Substitutions in a minibinder against a YbaB/EbfC family protein

The target, a YbaB/EbfC DNA-binding family protein from Actinomycetes, has the sequence: MSSAMDELEARARAQLDGLREVNEKLAAISVRETSPDDRVTAEVDGVGALTGLWFSPTAHAIGATELGDLVVATASTAAAHAFARRAAVLEDFNESFTELVASRPGGERPRSPIGTTPYSSAS

The starting binder, 71 residues in three helices, has the sequence: SELEEAARAAEAFVEALEEVRRAEGKSEETRRKARRKARSKLRALQRKLKRRLGDRVNDEDFEELLAPIDQ

The site spans two helical stretches of the target. The first offers nonpolar side chains (Met5, Leu8, Ala12, Leu16, Leu19, Val22) alongside charged ones (Asp6, Glu9, Arg13, Arg20), and the second presents Phe93, Asn94, Phe97 and Val101. Binder helix 1 runs along the first stretch, helix 2 meets the second, and helix 3 touches both.

Every statement about binding rests on a predicted interface, with structures and outcomes alike computed rather than measured. Substitutions refer to the binder, and each design is compared with the baseline, the best design up to that point.

(1) L17Y gives a predicted loss, and the starting design remains the baseline. Leu17, in binder helix 1, lies against target Leu8 and Glu9. With tyrosine there, the binder cannot be placed reliably. A plausible inference is that this spot suits the shape of leucine and accommodates a longer, rigid ring poorly.

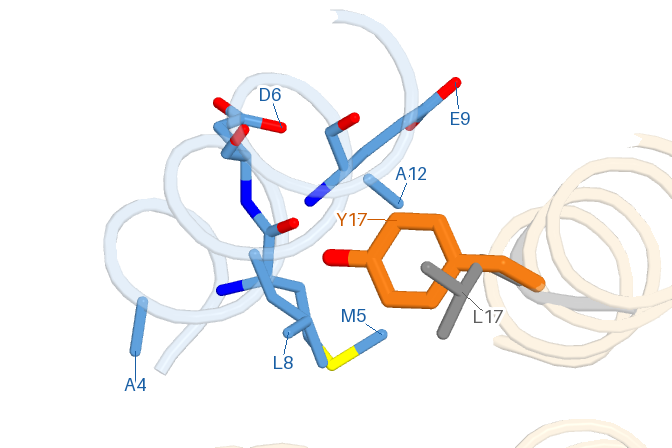
L17Y laid onto the earlier design's pose near target Leu8, Glu9 and Ala12, with the old side chain gray, the new one orange and target residues blue. These views use one predicted model apiece and draw its polar contacts as dashes; the text goes by what most predictions agree on, which may be fewer bonds.

(2) V14A+P68K produces a predicted loss and is set aside. In the baseline, Val14 of helix 1 rests on target Ala12 and Arg13, and Pro68 of helix 3 on target Ala4 and Leu8. The variant's position is uncertain. Alanine offers less packing surface and lysine brings charge to a nonpolar patch, so either could be responsible.

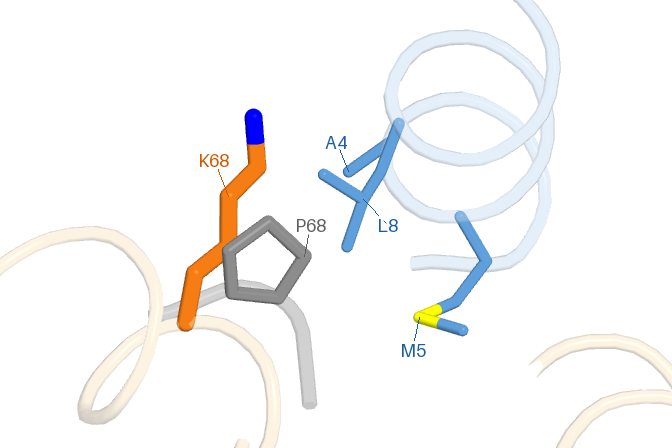
P68K laid onto the earlier design's pose, with target Ala4, Met5 and Leu8.

(3) For E18Q+L45I the result is a predicted loss, so neither substitution is kept. Binder Glu18, in helix 1, forms a salt bridge with target Arg13 but also sits near the like charge of Glu9. Leu45, in helix 2, only grazes target Gln15. No dependable model of the new complex emerges, and these contacts do not explain the result.

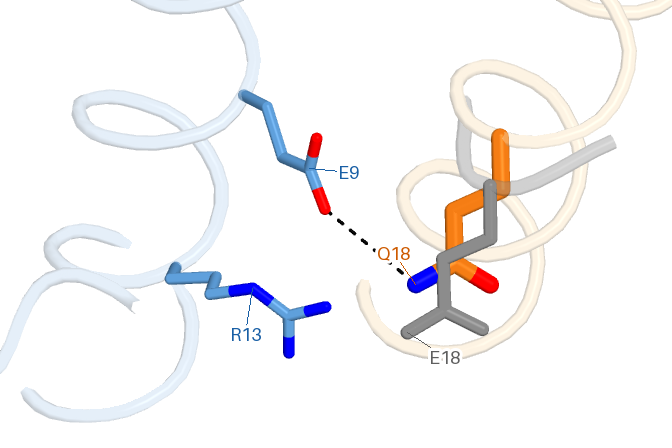
E18Q with target Glu9 and Arg13.

(4) L17A+R56V leads to a predicted loss, leaving the baseline in place. Alanine removes most of the side chain that meets target Leu8 and Glu9. Arg56, in the binder loop after helix 2, pairs with target Glu91 and leans on Asn94, and valine has neither its charge nor its reach. The binding mode becomes uncertain, and the two effects cannot be separated.

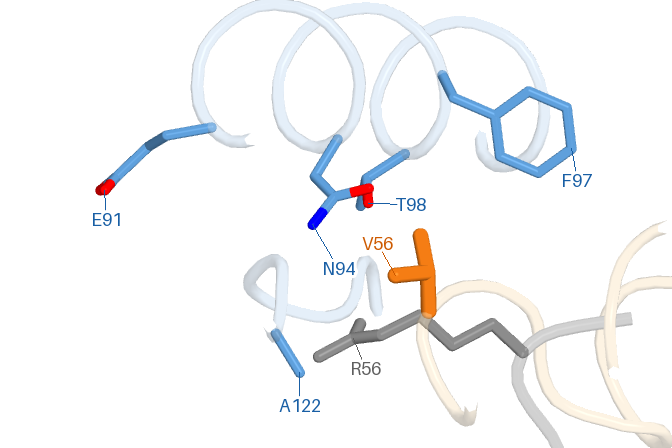
R56V with target Glu91, Asn94, Phe97 and Thr98.

(5) A7I gives a large predicted gain and becomes the baseline. Ala7, in helix 1, scarcely reaches target Leu16, Leu19 and Asn23, whereas isoleucine packs against Leu19, Arg20 and Asn23. The branched side chain probably fills space that alanine leaves empty. The binder also shifts, so that its Leu3 packs against target Asn23 and Leu26 and its Leu49 reaches Leu19. Binder Arg52 no longer lies near the like charge of target Arg86, while binder Ala6 and Leu53 lose target Leu19 and Phe97, respectively.

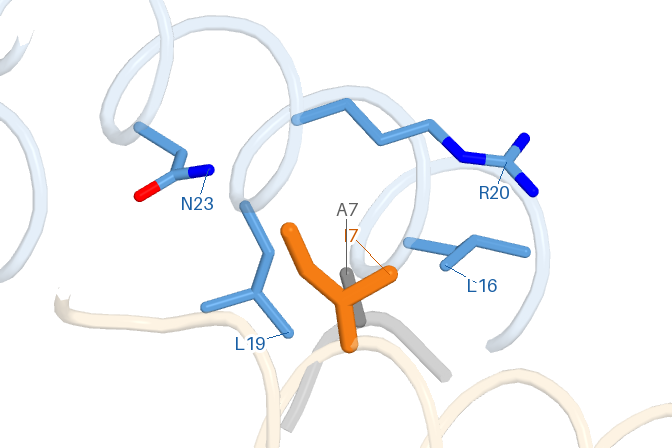
A7I with target Leu16, Leu19, Arg20 and Asn23.

(6) With E18D+N58D, predicted binding is essentially unchanged, and the baseline stands. The shorter Asp18 loses the salt bridge to target Arg13 and stays close to Glu9. In the binder loop, Asn58 only brushes target Ile114, and Asp58 makes no persistent contact. The bridge to Arg13 therefore appears dispensable in this baseline.

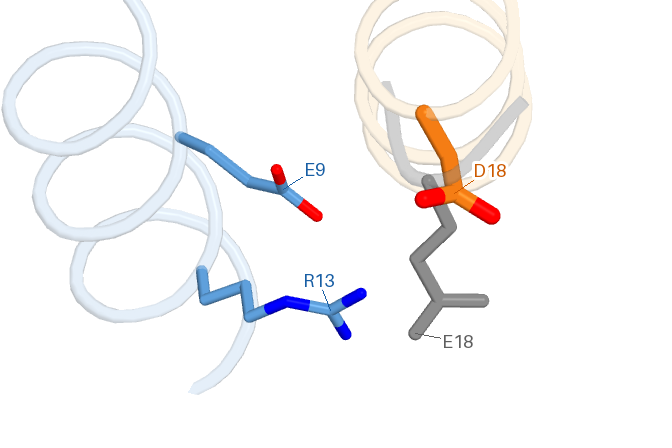
E18D with target Glu9 and Arg13.

(7) A large predicted loss follows from L17M+R21E, which is discarded. Methionine replaces the branched leucine against target Leu8 and Glu9 with a more flexible chain. One turn along helix 1, Arg21 forms salt bridges with target Asp6 and Glu9, so glutamate would turn attraction into repulsion. The variant has no reliable placement. Charge reversal is a plausible cause, but neither substitution is isolated.

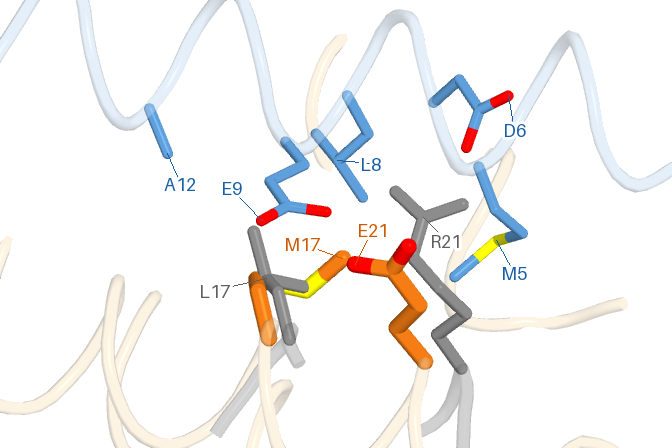
L17M+R21E with target Met5, Asp6, Leu8, Glu9 and Ala12.

(8) L17F yields a large predicted loss and is not retained. The leucine contacts with target Leu8 and Glu9 give way to an uncertain binding mode. Phenylalanine lacks the hydroxyl of tyrosine yet also fares poorly, which points to the bulk or shape of the ring as the difficulty. Hydrophobicity alone does not seem sufficient here.

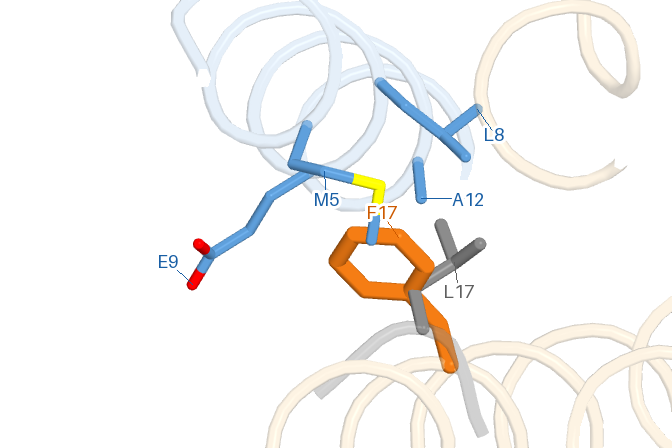
L17F with target Met5, Leu8, Glu9 and Ala12.

(9) E64M makes no appreciable difference to predicted binding, and the baseline keeps glutamate. Glu64, in helix 3, forms a salt bridge with Arg104 in a target loop, which methionine touches only lightly. The ion pair seems to add little, perhaps because water competes for both charges.

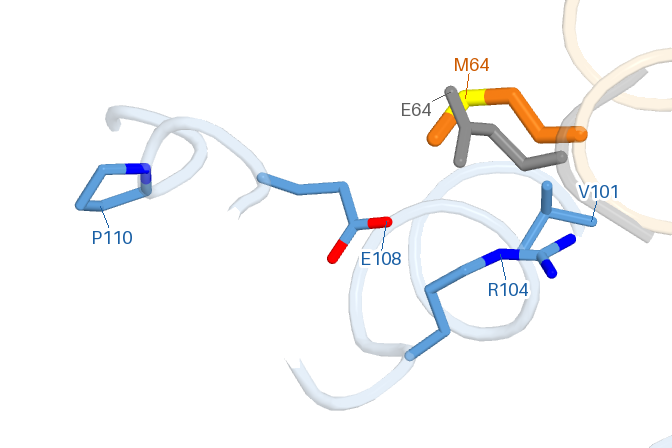
E64M with target Val101, Arg104, Glu108 and Pro110.

(10) F13W+R52F brings a predicted gain, and both substitutions enter the baseline. In helix 1, Phe13 contacts only target Ala12, while the larger tryptophan spans Leu8, Ala12 and Gln15. In helix 2, Arg52 has no lasting partner, while phenylalanine lies against target Leu90 and Phe93. Binder Glu2 loses a salt bridge to target Arg86, and binder Leu3 loses its backbone hydrogen bond to target Asn23 and its contact with Leu26. The added nonpolar packing probably outweighs these costs, although the share of each ring is unknown.

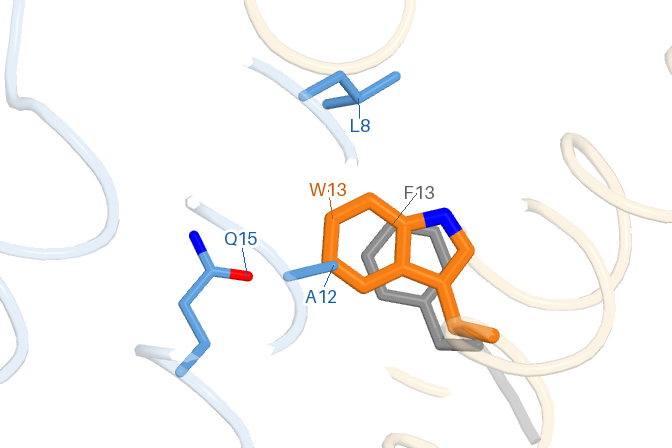
F13W with target Leu8, Ala12 and Gln15.

(11) Predicted binding holds level with V57I, which is not adopted. Neither valine nor isoleucine at this binder loop position keeps contact with the target, so the extra carbon apparently finds nothing to cover. Elsewhere, binder Arg21 gains packing against target Glu9, without evident benefit.

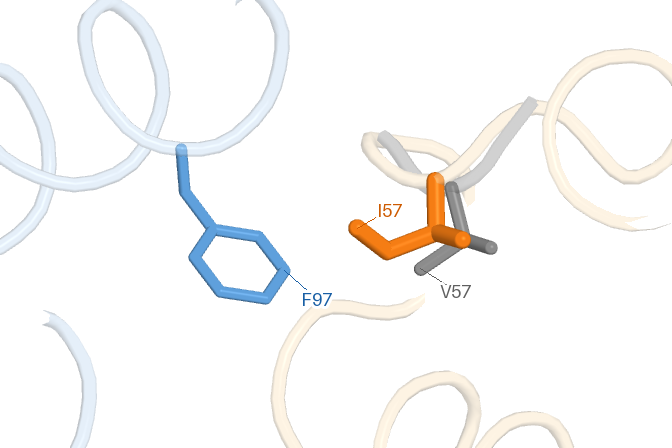
V57I with target Phe97.

(12) R21H is neutral in the prediction, and arginine stays. The salt bridges from this helix 1 position to target Asp6 and Glu9 are replaced by a hydrogen bond and packing between histidine and Glu9. Binder Glu24 also gains a hydrogen bond to the backbone of target Met1. A hydrogen-bonding partner thus seems adequate for this acidic patch, even without a full positive charge.

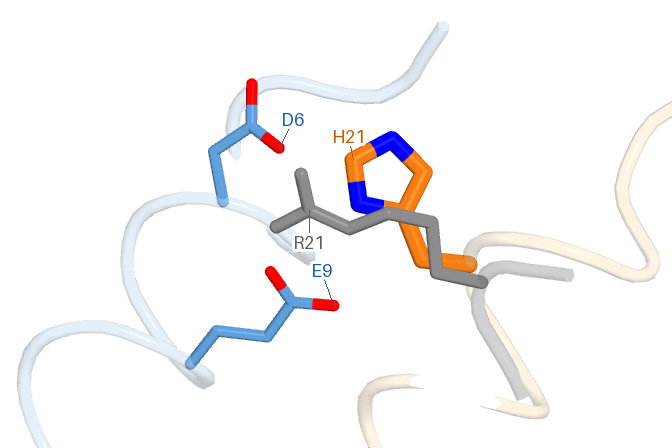
R21H with target Asp6 and Glu9.

(13) L53E+P68A shows neither a predicted gain nor a loss and is not carried forward. In helix 2, Glu53 preserves the leucine's contact with target Phe93 and adds a hydrogen bond to Asn94. In helix 3, Ala68 keeps target Leu8 but gives up Ala4, and neighbouring binder Ile69 loses Leu8. Both positions may be tolerant, or the two effects may cancel.

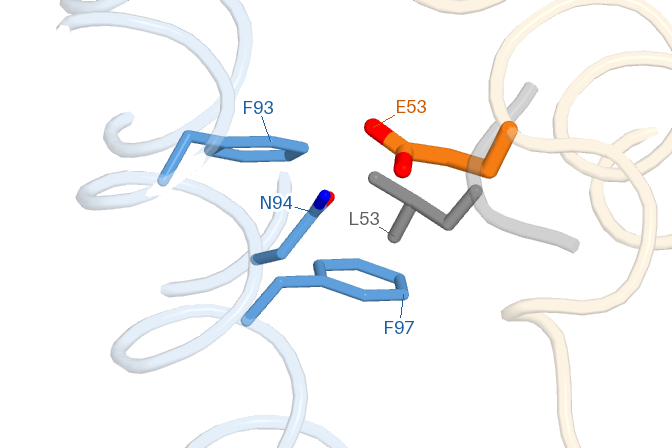
L53E with target Phe93, Asn94 and Phe97.

(14) F62M leaves predicted binding about the same, so the baseline is retained. Phenylalanine and methionine at this helix 3 position both rest on target Val101, although binder Asp61 loses that contact in the variant. A nonpolar side chain seems sufficient here, with no need for a ring.

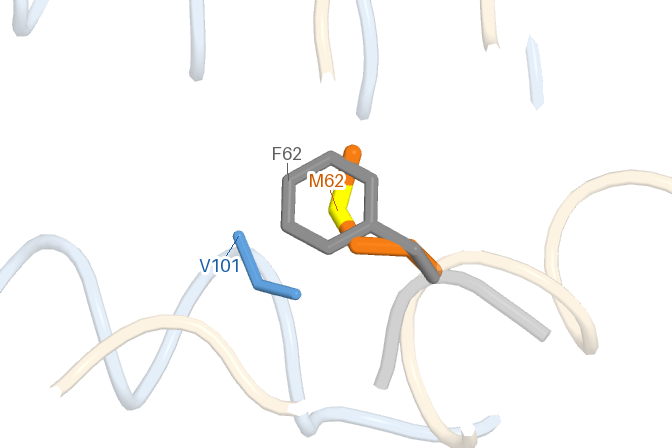
F62M with target Val101.

(15) No clear predicted change accompanies E18A, and it is not kept. Alanine removes both the salt bridge to target Arg13 and the like charge beside Glu9, which it hardly touches. These effects may offset each other, though design 6 suggests the bridge matters little anyway. This casts suspicion on L45I in design 3, but that baseline differs and glutamine is not tested alone.

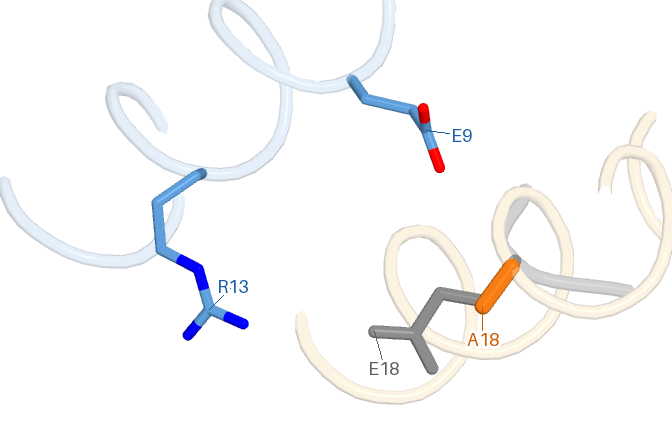
E18A with target Glu9 and Arg13.

(16) I7F results in a large predicted loss, and isoleucine remains. Ile7 sits against target Leu19, Arg20 and Asn23, whereas the phenylalanine variant cannot be positioned with confidence. Taken with design 5, this suggests a space in helix 1's footprint that alanine underfills and an aromatic ring overfills.

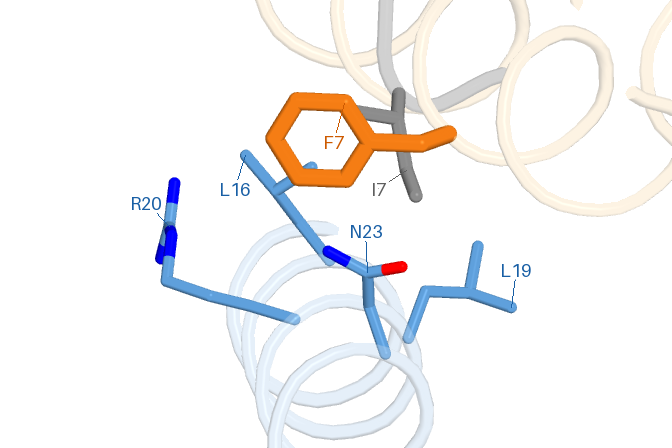
I7F with target Leu16, Leu19, Arg20 and Asn23.

(17) The pair L53M+L65Y gives a predicted gain and forms the new baseline. In helix 2, Leu53 reaches only target Phe93, while the longer methionine covers Phe93, Asn94 and Phe97. In helix 3, Tyr65 keeps the leucine's contact with target Leu8, adds Arg11, and hydrogen-bonds to Gln15 and the backbone of Val101, linking the two stretches of the site. Binder Ala6, Glu11 and Pro68 gain packing on target Leu19, Arg20 and Met5, respectively, while binder Phe52 loses Leu90. Both substitutions plausibly contribute, but neither is tested alone.

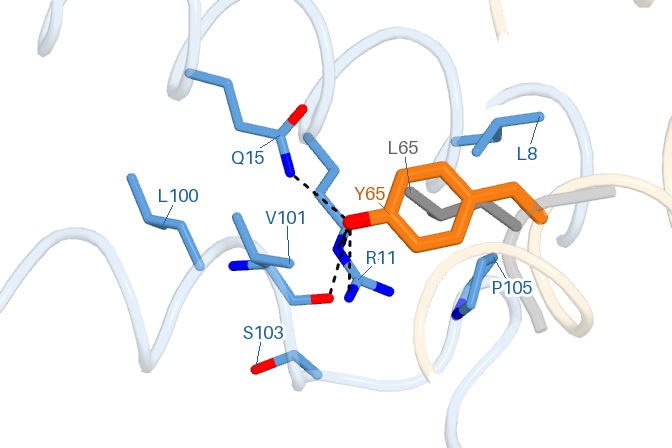
L65Y, with the old binder laid onto the new pose, near target Leu8, Arg11, Gln15 and Val101.

(18) E24D+Q71I has little predicted effect, and the baseline is unchanged. Glu24, in the binder loop after helix 1, lies against target Met1, which the binder's terminal Gln71 just brushes. Neither replacement holds a target contact, suggesting that the target's N-terminus contributes little.

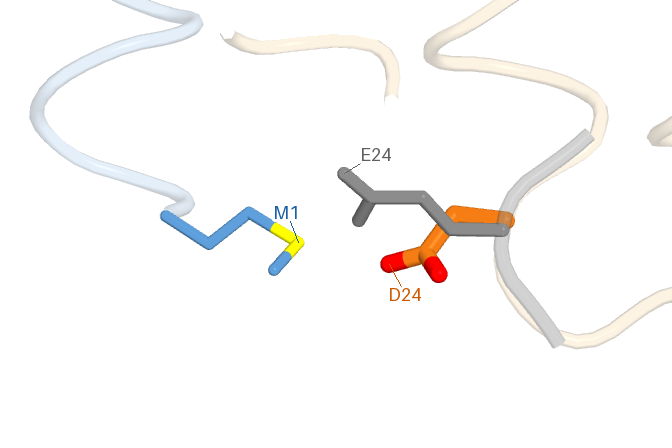
E24D with target Met1.

The best design overall is design 17, which carries A7I+F13W+R52F+L53M+L65Y. It has a confidently modelled interface and a large predicted gain over the start.

Its sequence is: SELEEAIRAAEAWVEALEEVRRAEGKSEETRRKARRKARSKLRALQRKLKRFMGDRVNDEDFEEYLAPIDQ

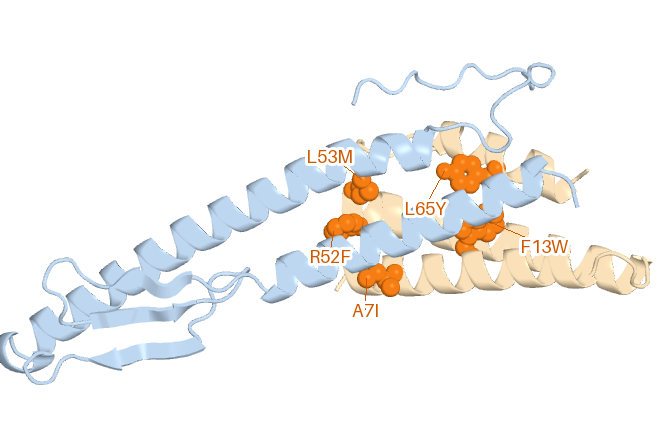
The whole final complex, with the target pale blue, the binder pale orange and side chains that differ from the start as orange spheres.

For this target, the predictions favor closely fitted nonpolar packing along binder helix 1. The clearest preferences are isoleucine at position 7, against target Leu19, Arg20 and Asn23, and leucine at position 17, against target Leu8 and Glu9. Phenylalanine is disfavored at both, as is tyrosine at 17. Binder Leu3, Ala10 and Val14 complete this face, though their individual contributions are not established.

Larger side chains are favored where there appears to be room, on the evidence of paired substitutions. Binder Trp13 covers target Leu8 and Ala12, while binder Phe52 and Met53 together cover target Phe93 and Phe97. Binder Tyr65 combines packing on target Leu8 with hydrogen bonds to both stretches of the site.

The predictions are less sensitive to the salt bridges at binder positions 18 and 64 and to the loop substitutions at 24, 57, 58 and 71. They accept phenylalanine or methionine at position 62, and arginine or histidine at position 21, facing the target's acidic Asp6 and Glu9. Glutamate at 21, alanine at 14, alanine or methionine at 17, isoleucine at 45, valine at 56 and lysine at 68 each appear only in pairs with a predicted loss, and are best avoided until tested singly.